Researcher: How can a binder cover a small hydrophobic patch while satisfying the charges around it? That is the problem on this largely helical face of a Lactobacillaceae acylphosphatase. The binder is a nanobody, numbered sequentially rather than by an antibody scheme.

The target is: MRAVTLQASGRVQGVGFRWATKVAADKCGVNGIVRNLMDGSVFIEAEGEDQRVQVFIDVIKQSPTDFGKVNKLIVNDVEPQNYHNFRITN

The starting nanobody is: EVQLVESGGGLVKPGGSLRLSCAASGRTFIIKGMAWFRQAPGKEREFVSAINRGGSTKYADSVKGRFTISRDNAKNSLYLQMNSLRAEDTAVYYCAANIFGVPSPIEELYDYWGQGTLVTVSS

The predicted pose of the binder on its target:
């Protein structure tokens, strides 16, 4: 079990990034949340099997959608929140 | 929609070589990552190799040094050069593609799959 937070900066709001993040999370088999932050970045919490979380991080780093671009990605390891799905929150 | 069609399978003796091809058609502009998986009789399908549009690759340990994945983005084609073939390489080989651009061993990431091409390594 690995849990992380991600903060993605770049062209990540208004481009379907949160929806694409949910699709990627569901396919990777990770649980958590994604939401926009007021500074224009996107905040993600993700937890799951170590390899699945790493693949998810790699997908986000390269942007899960063609319409987005991640210029900076901050990754922090955190304690699991025990999410049962992956949701978009606001 | 995307269609993937493999070719190049056949019968080869141990120590031999084969080159597999996979042609993509349809809405190919959505394809980012491509991969080869294989399934031997009585076994679960397993990862062989993956490559993204930029040429970044990943290999299963069992094939490193013997297999080389490549792609031609202009032709929407994926290749697997298999050298120094062994009996344990006998399997149906599947071409797969995803929309995320990560060379990944995770099968669930791949939305598009070919029908498979049989490779038999036998004396």
């Amino acid at each position: 079990m690995r849990a992380v937070t991600l903060q993605a900066s770049g062209r990540v709001q208004g481009v379907g990034f949160r929806w694409a993040t949910k699709v990627a999370a569901d396919k990777c088999g990770v649980n958590g949340i994604v939401r926009n932050l007021m500074d224009g970045s996107v905040f993600i919490e993700a937890e799951g099997e170590d390899q699945r979380v790493q693949v998810f991080i790699d997908v986000i780093k390269q942007s899960p959608t063609d319409f987005g671009k991640v210029n900076k990605l901050i990754v922090n390891d955190v304690e699991p929140q025990n999410y049962h799905n992956f949701r978009i929150t606001n | 929609e995307v269609q993937l069609v493999e070719s190049g399978g056949g019968l080869v003796k141990p120590g031999g070589s084969l080159r597999l091809s996979c042609a993509a058609s349809g809405r190919t502009f959505i394809i980012k990552g491509m991969a080869w998986f294989r399934q031997a009789p009585g076994k679960e399908r397993e990862f062989v190799s993956a490559i993204n549009r930029g040429g970044s690759t990943k290999y299963a340990d069992s094939v490193k040094g013997r297999f080389t994945i490549s792609r031609d983005n202009a032709k929407n084609s994926l290749y697997l050069q298999m050298n120094s073939l062994r009996a344990e390489d006998t399997a149906v080989y599947y071409c797969a593609a995803n929309i995320f651009g990560v060379p990944s061993p995770i099968e669930e990431l791949y939305d598009y799959w070919g029908q498979g091409t049989l490779v038999t390594v036998s004396s």

Modeller: All structures and binding outcomes here are computed, not measured. Each round is compared with the parent, meaning the best design so far.

Researcher: How does G101D, in CDR3, affect the predicted favourability of binding?

Modeller: It goes up greatly, and this variant becomes the parent. Glycine and aspartate both only graze the target's Gln62, so contacts don't explain the gain. Replacing flexible glycine may steady the loop.

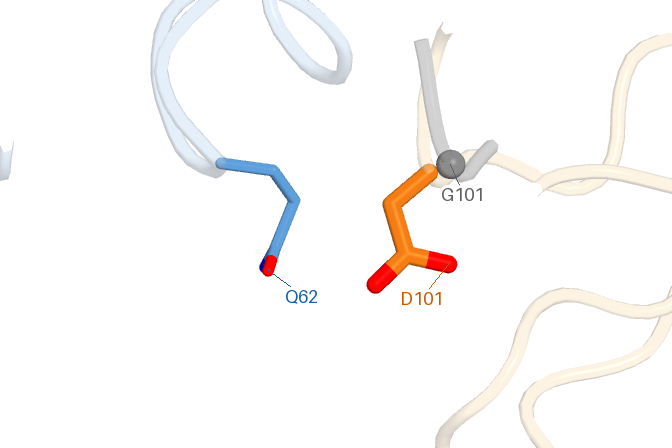
G101D beside target Gln62, with the old side chain gray, the new one orange and target residues blue. These views use one predicted model apiece and draw its polar contacts as dashes; only those that persist from model to model count as bonds in the text.

Researcher: Does S104R strengthen or weaken the modelled complex?

Modeller: It weakens it severely. The binder's Ser104 lightly touches target Val55, whereas the arginine variant has no reliable placement. A long, charged side chain may fit poorly beside that valine.

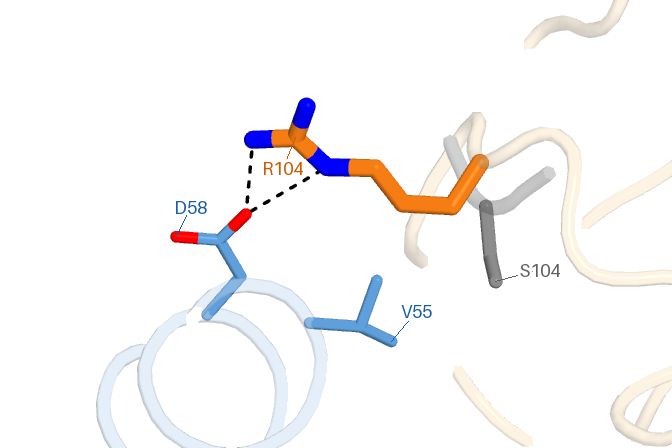
S104R with target Val55 and Asp58.

Researcher: Does F100Y show enhanced predicted affinity over the parent?

Modeller: Yes, enhanced, and it is carried forward. Both rings rest against the target's Ala24, Lys27, Val59 and Pro64. Tyrosine preserves that broad packing and adds a hydroxyl, though no new contact accounts for the advantage.

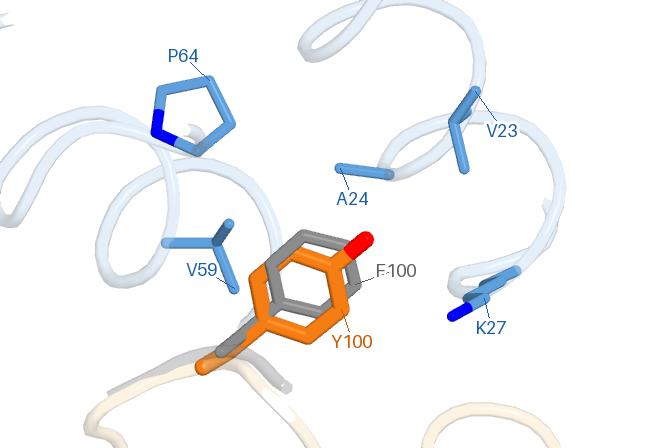
F100Y among target Val23, Ala24, Lys27, Val59 and Pro64.

Researcher: Is Y100L expected to increase affinity?

Modeller: No, a large decrease is expected. Leucine keeps target Ala24, Lys27 and Val59 but loses Pro64, suggesting that the ring's reach matters. Gains elsewhere, including a salt bridge from binder Arg53 to target Asp66, don't compensate.

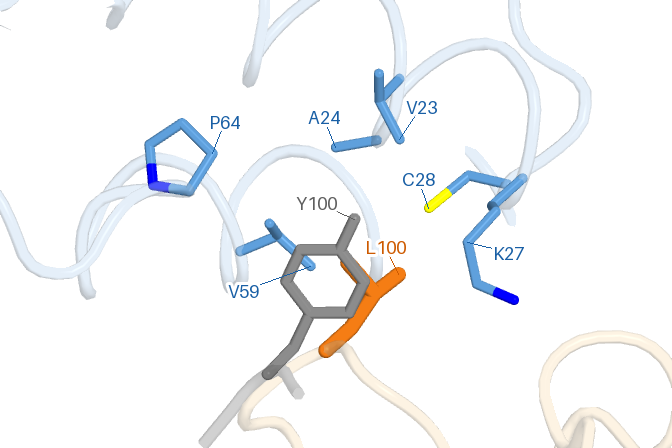
Y100L with target Ala24, Lys27, Val59 and Pro64.

Researcher: What do I99W, V102Y and E108F together do to predicted affinity?

Modeller: They lower it sharply. In the parent, Ile99 grazes target Lys27, Val102 lies against target Asp58 and Val59, and Glu108 forms a salt bridge with target Arg52. The variant cannot be placed confidently. Three new aromatics may crowd the interface, and phenylalanine cannot pair with arginine as glutamate does, but no single cause is isolated.

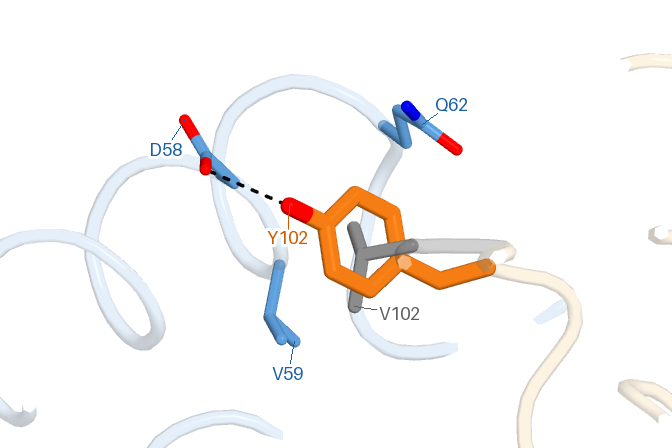
V102Y near target Asp58, Val59 and Gln62.

Researcher: How does the computed favourability of binding respond to Y100I?

Modeller: It goes down steeply. Of tyrosine's partners on the target, isoleucine keeps only Val59, and the bridge from binder Glu108 to target Arg52 also disappears. A short, beta-branched side chain seems unable to span the surface a ring covers.

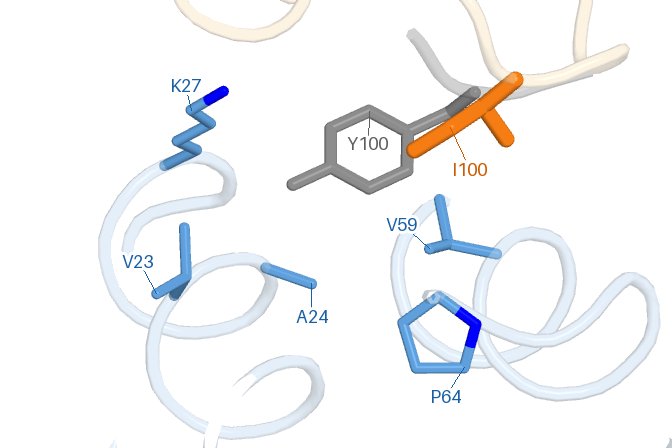
Y100I among target Ala24, Lys27, Val59 and Pro64.

Researcher: Do V102L, I106L and L109Y strengthen or weaken the predicted complex?

Modeller: They weaken it greatly. The parent's Val102 meets target Asp58 and Val59, its Ile106 meets target Arg52 and Val55, and its Leu109 meets target Lys27. No trustworthy binding arrangement emerges for the variant. All three replacements can make hydrophobic contacts, so shape may be the difficulty, though their effects cannot be separated.

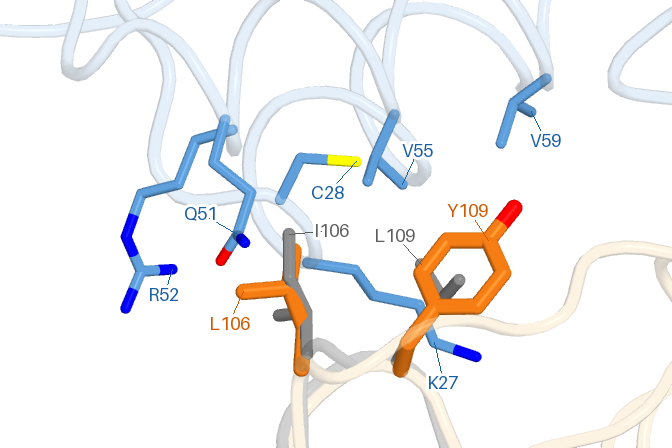
I106L and L109Y with target Lys27, Cys28, Arg52 and Val55.

Researcher: Does L109W show enhanced affinity in the predictions?

Modeller: No, much diminished. Leucine leans on target Lys27, and tryptophan also reaches the target's Cys28, Val55 and Val59. However, binder Tyr100 loses target Pro64. The bulky ring may win its contacts by displacing the rest of the loop.

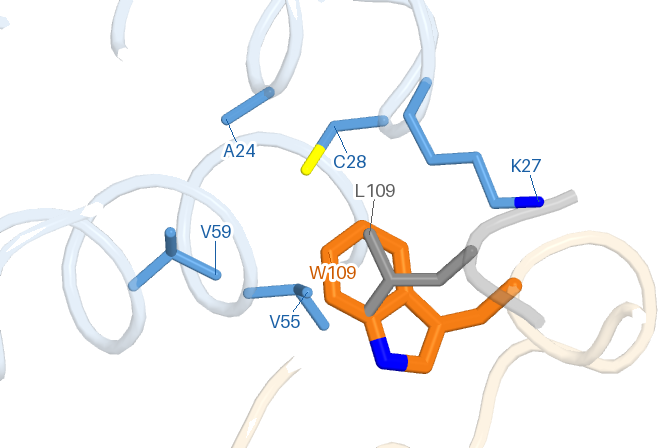
L109W beside target Lys27, Cys28, Val55 and Val59.

Researcher: What do N98S, Y100L and P105S do to modelled affinity?

Modeller: They lower it substantially. The binder's Ser98 brushes target Lys27, where asparagine has no steady partner, and its Ser105 replaces proline's packing against target Gln51 with a hydrogen bond. Its Leu100 again misses target Pro64. Y100L alone is very costly, so it could suffice to explain this round.

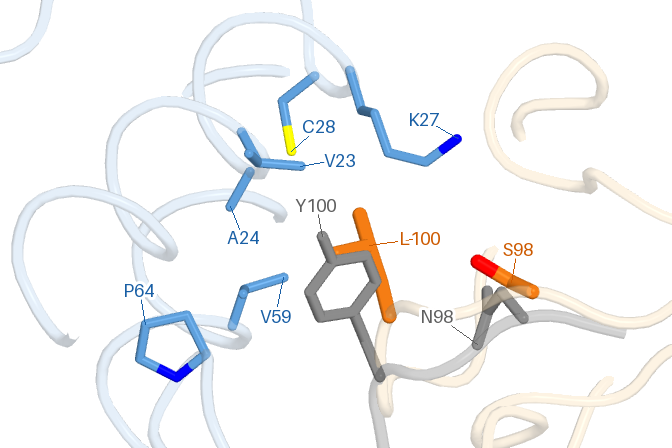
Y100L and N98S with target Ala24, Lys27, Val59 and Pro64.

Researcher: How does P105Q affect the predicted favourability of binding?

Modeller: It is essentially unaffected, so the parent keeps proline. Packing against target Gln51 gives way to a hydrogen bond, while binder Ile106 gains target Cys28. This polar edge apparently accepts either kind of contact.

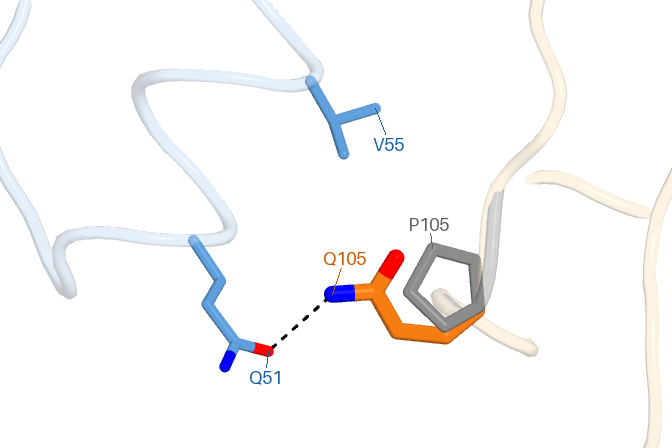
P105Q near target Gln51 and Val55.

Researcher: Do D101K, E108L and D111N strengthen or weaken the computed complex?

Modeller: They weaken it badly. Binder Lys101 packs against target Gln62 and hydrogen-bonds to its backbone, a closer contact than aspartate makes. But the binder loses both CDR3 salt bridges, from Glu108 to target Arg52 and from Asp111 to target Lys27. Its Leu108 now rests on that lysine, and its Asn111 merely skims it. Removing three acids and adding a base plausibly suits these positive target residues poorly.

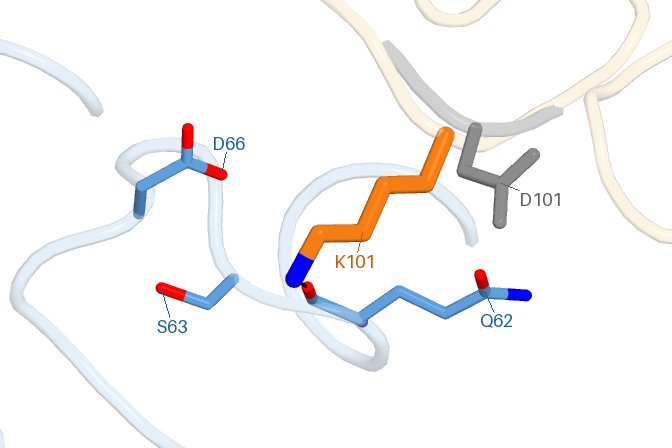
D101K with target Gln62, Ser63 and Asp66.

Researcher: Does the variant with Y100N, S104A and E108N show enhanced predicted affinity?

Modeller: No, greatly diminished. Binder Ala104 sits more firmly on target Val55 than serine does. However, binder Asn100 retains only target Val59, and binder Asn108 trades the bridge to target Arg52 for packing against target Lys27. Losing the ring and the charge probably outweighs any benefit.

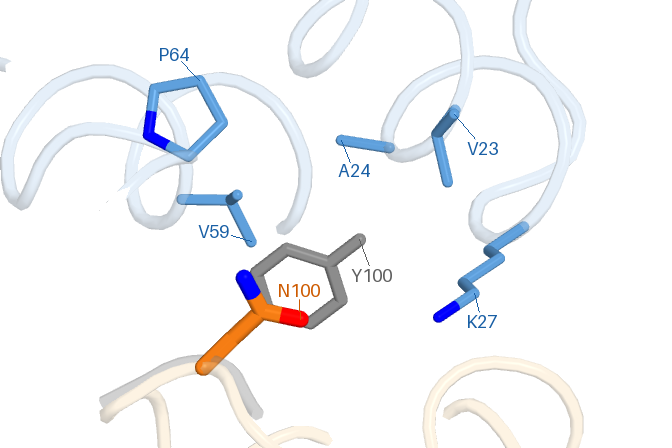
Y100N among target Ala24, Lys27, Val59 and Pro64.

Researcher: Is I106K expected to increase affinity?

Modeller: No, a steep decrease is expected. Isoleucine lies against the target's Arg52 and Val55, while lysine hardly touches the arginine, and binder Pro105 loses target Gln51. The likely cost is lost hydrophobic packing, plus a positive charge placed beside another.

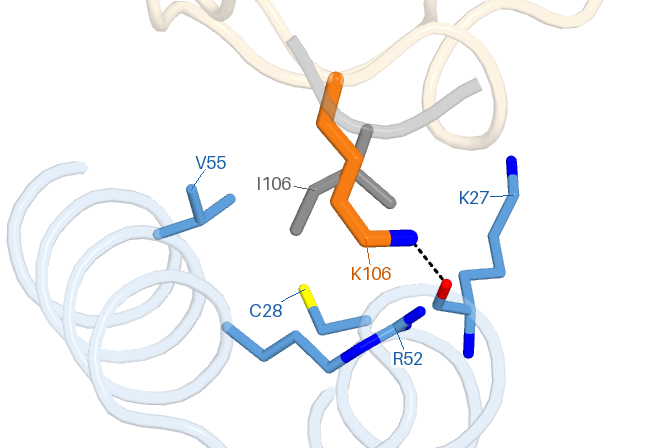
I106K near target Lys27, Cys28, Arg52 and Val55.

Researcher: What does L109F do to predicted affinity?

Modeller: It lowers it a great deal. Like tryptophan, phenylalanine extends beyond target Lys27 to the target's Cys28, Val55 and Val59, and again binder Tyr100 loses target Pro64. Two aromatics giving the same pattern suggest that a ring here disturbs more valuable packing nearby.

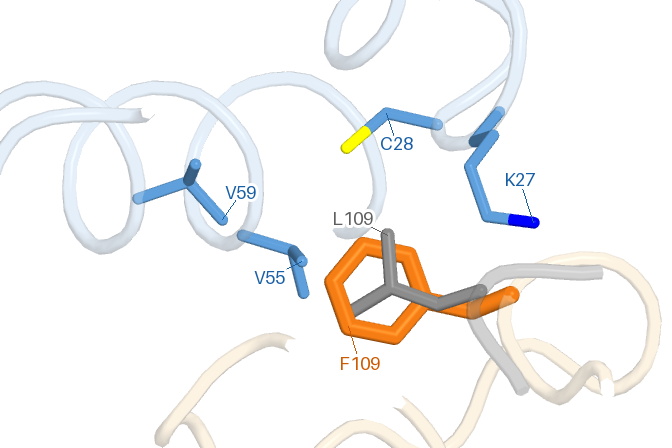
L109F with target Lys27, Cys28, Val55 and Val59.

Researcher: How do D101N, S104P and E108D affect the modelled favourability of binding?

Modeller: It goes down sharply. Binder positions 101 and 104 still only brush target Gln62 and Val55, respectively. Binder Asp108 keeps its charge but loses the salt bridge, just grazing target Lys27 and Arg52. Aspartate may be too short, or proline may distort the loop; this round cannot distinguish them.

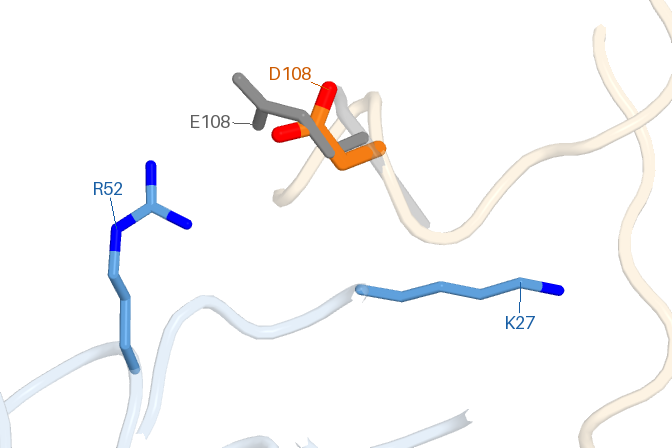
E108D with target Lys27 and Arg52.

Researcher: Do N98S, D101N and S104A strengthen or weaken the predicted complex?

Modeller: They strengthen it, and all three pass into the parent. Binder position 98 still has no steady partner, and 101 still grazes target Gln62, but alanine at 104 turns a light touch on target Val55 into packing. The binder's Pro105, Ile106 and Leu109 gain target Val55, Cys28 and Val59, respectively, although the isoleucine leaves target Arg52. The loop seems to settle onto the hydrophobic patch, with no single mutation demonstrably responsible.

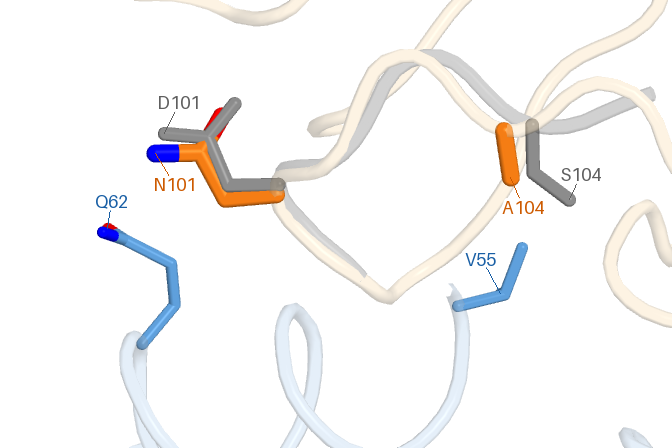
S104A and D101N beside target Val55 and Gln62.

Researcher: Does the variant with I99P, P105E and I106G show enhanced computed affinity?

Modeller: No, severely diminished. Binder position 99 brushes target Lys27 either way. At 105, packing against target Gln51 and Val55 dwindles to a faint touch on the glutamine, and glycine at 106 gives up target Cys28 and Val55. The binder's Ala104 and Leu109 also lose packing, and its Glu108 loses the salt bridge, suggesting that this whole stretch loosens.

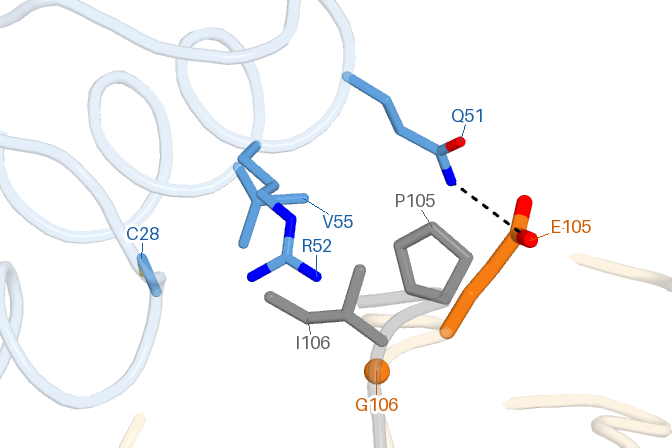
I106G and P105E with target Cys28, Gln51, Arg52 and Val55.

Researcher: Which design ranks highest overall?

Modeller: The one carrying N98S, F100Y, G101N and S104A relative to the start. Its predicted binding is far better, and its interface is modelled confidently.

Its sequence is: EVQLVESGGGLVKPGGSLRLSCAASGRTFIIKGMAWFRQAPGKEREFVSAINRGGSTKYADSVKGRFTISRDNAKNSLYLQMNSLRAEDTAVYYCAASIYNVPAPIEELYDYWGQGTLVTVSS

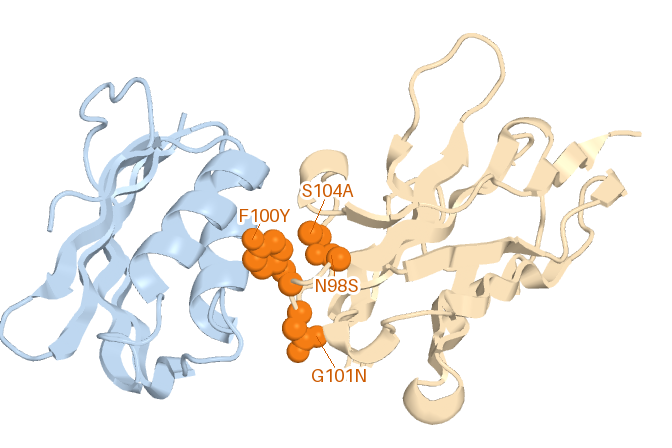
The final complex, with the target pale blue, the binder pale orange and side chains that differ from the start as orange spheres.

Researcher: What does this target want from a binder?

Modeller: The predictions favour a CDR3 with an aromatic ring at 100, preferably tyrosine, spanning target Ala24, Lys27, Val59 and Pro64. Beside it, the binder's modestly sized Val102, Ala104, Pro105, Ile106 and Leu109 cover the patch around target Cys28, Val55 and Val59, with glutamine tolerated at 105. Aspartate beats glycine at 101, and asparagine serves there in the best combination. Around the edge, binder Lys32 in CDR1, Glu108 and Asp111 pair with target Asp66, Arg52 and Lys27, respectively.

The predictions disfavour losing the ring at 100, adding one at 109, or placing a positive charge at 104 or 106. Every combination that replaces binder Glu108 also fares poorly. Extra contacts appear to help only when the central ring's packing and the flanking salt bridges survive.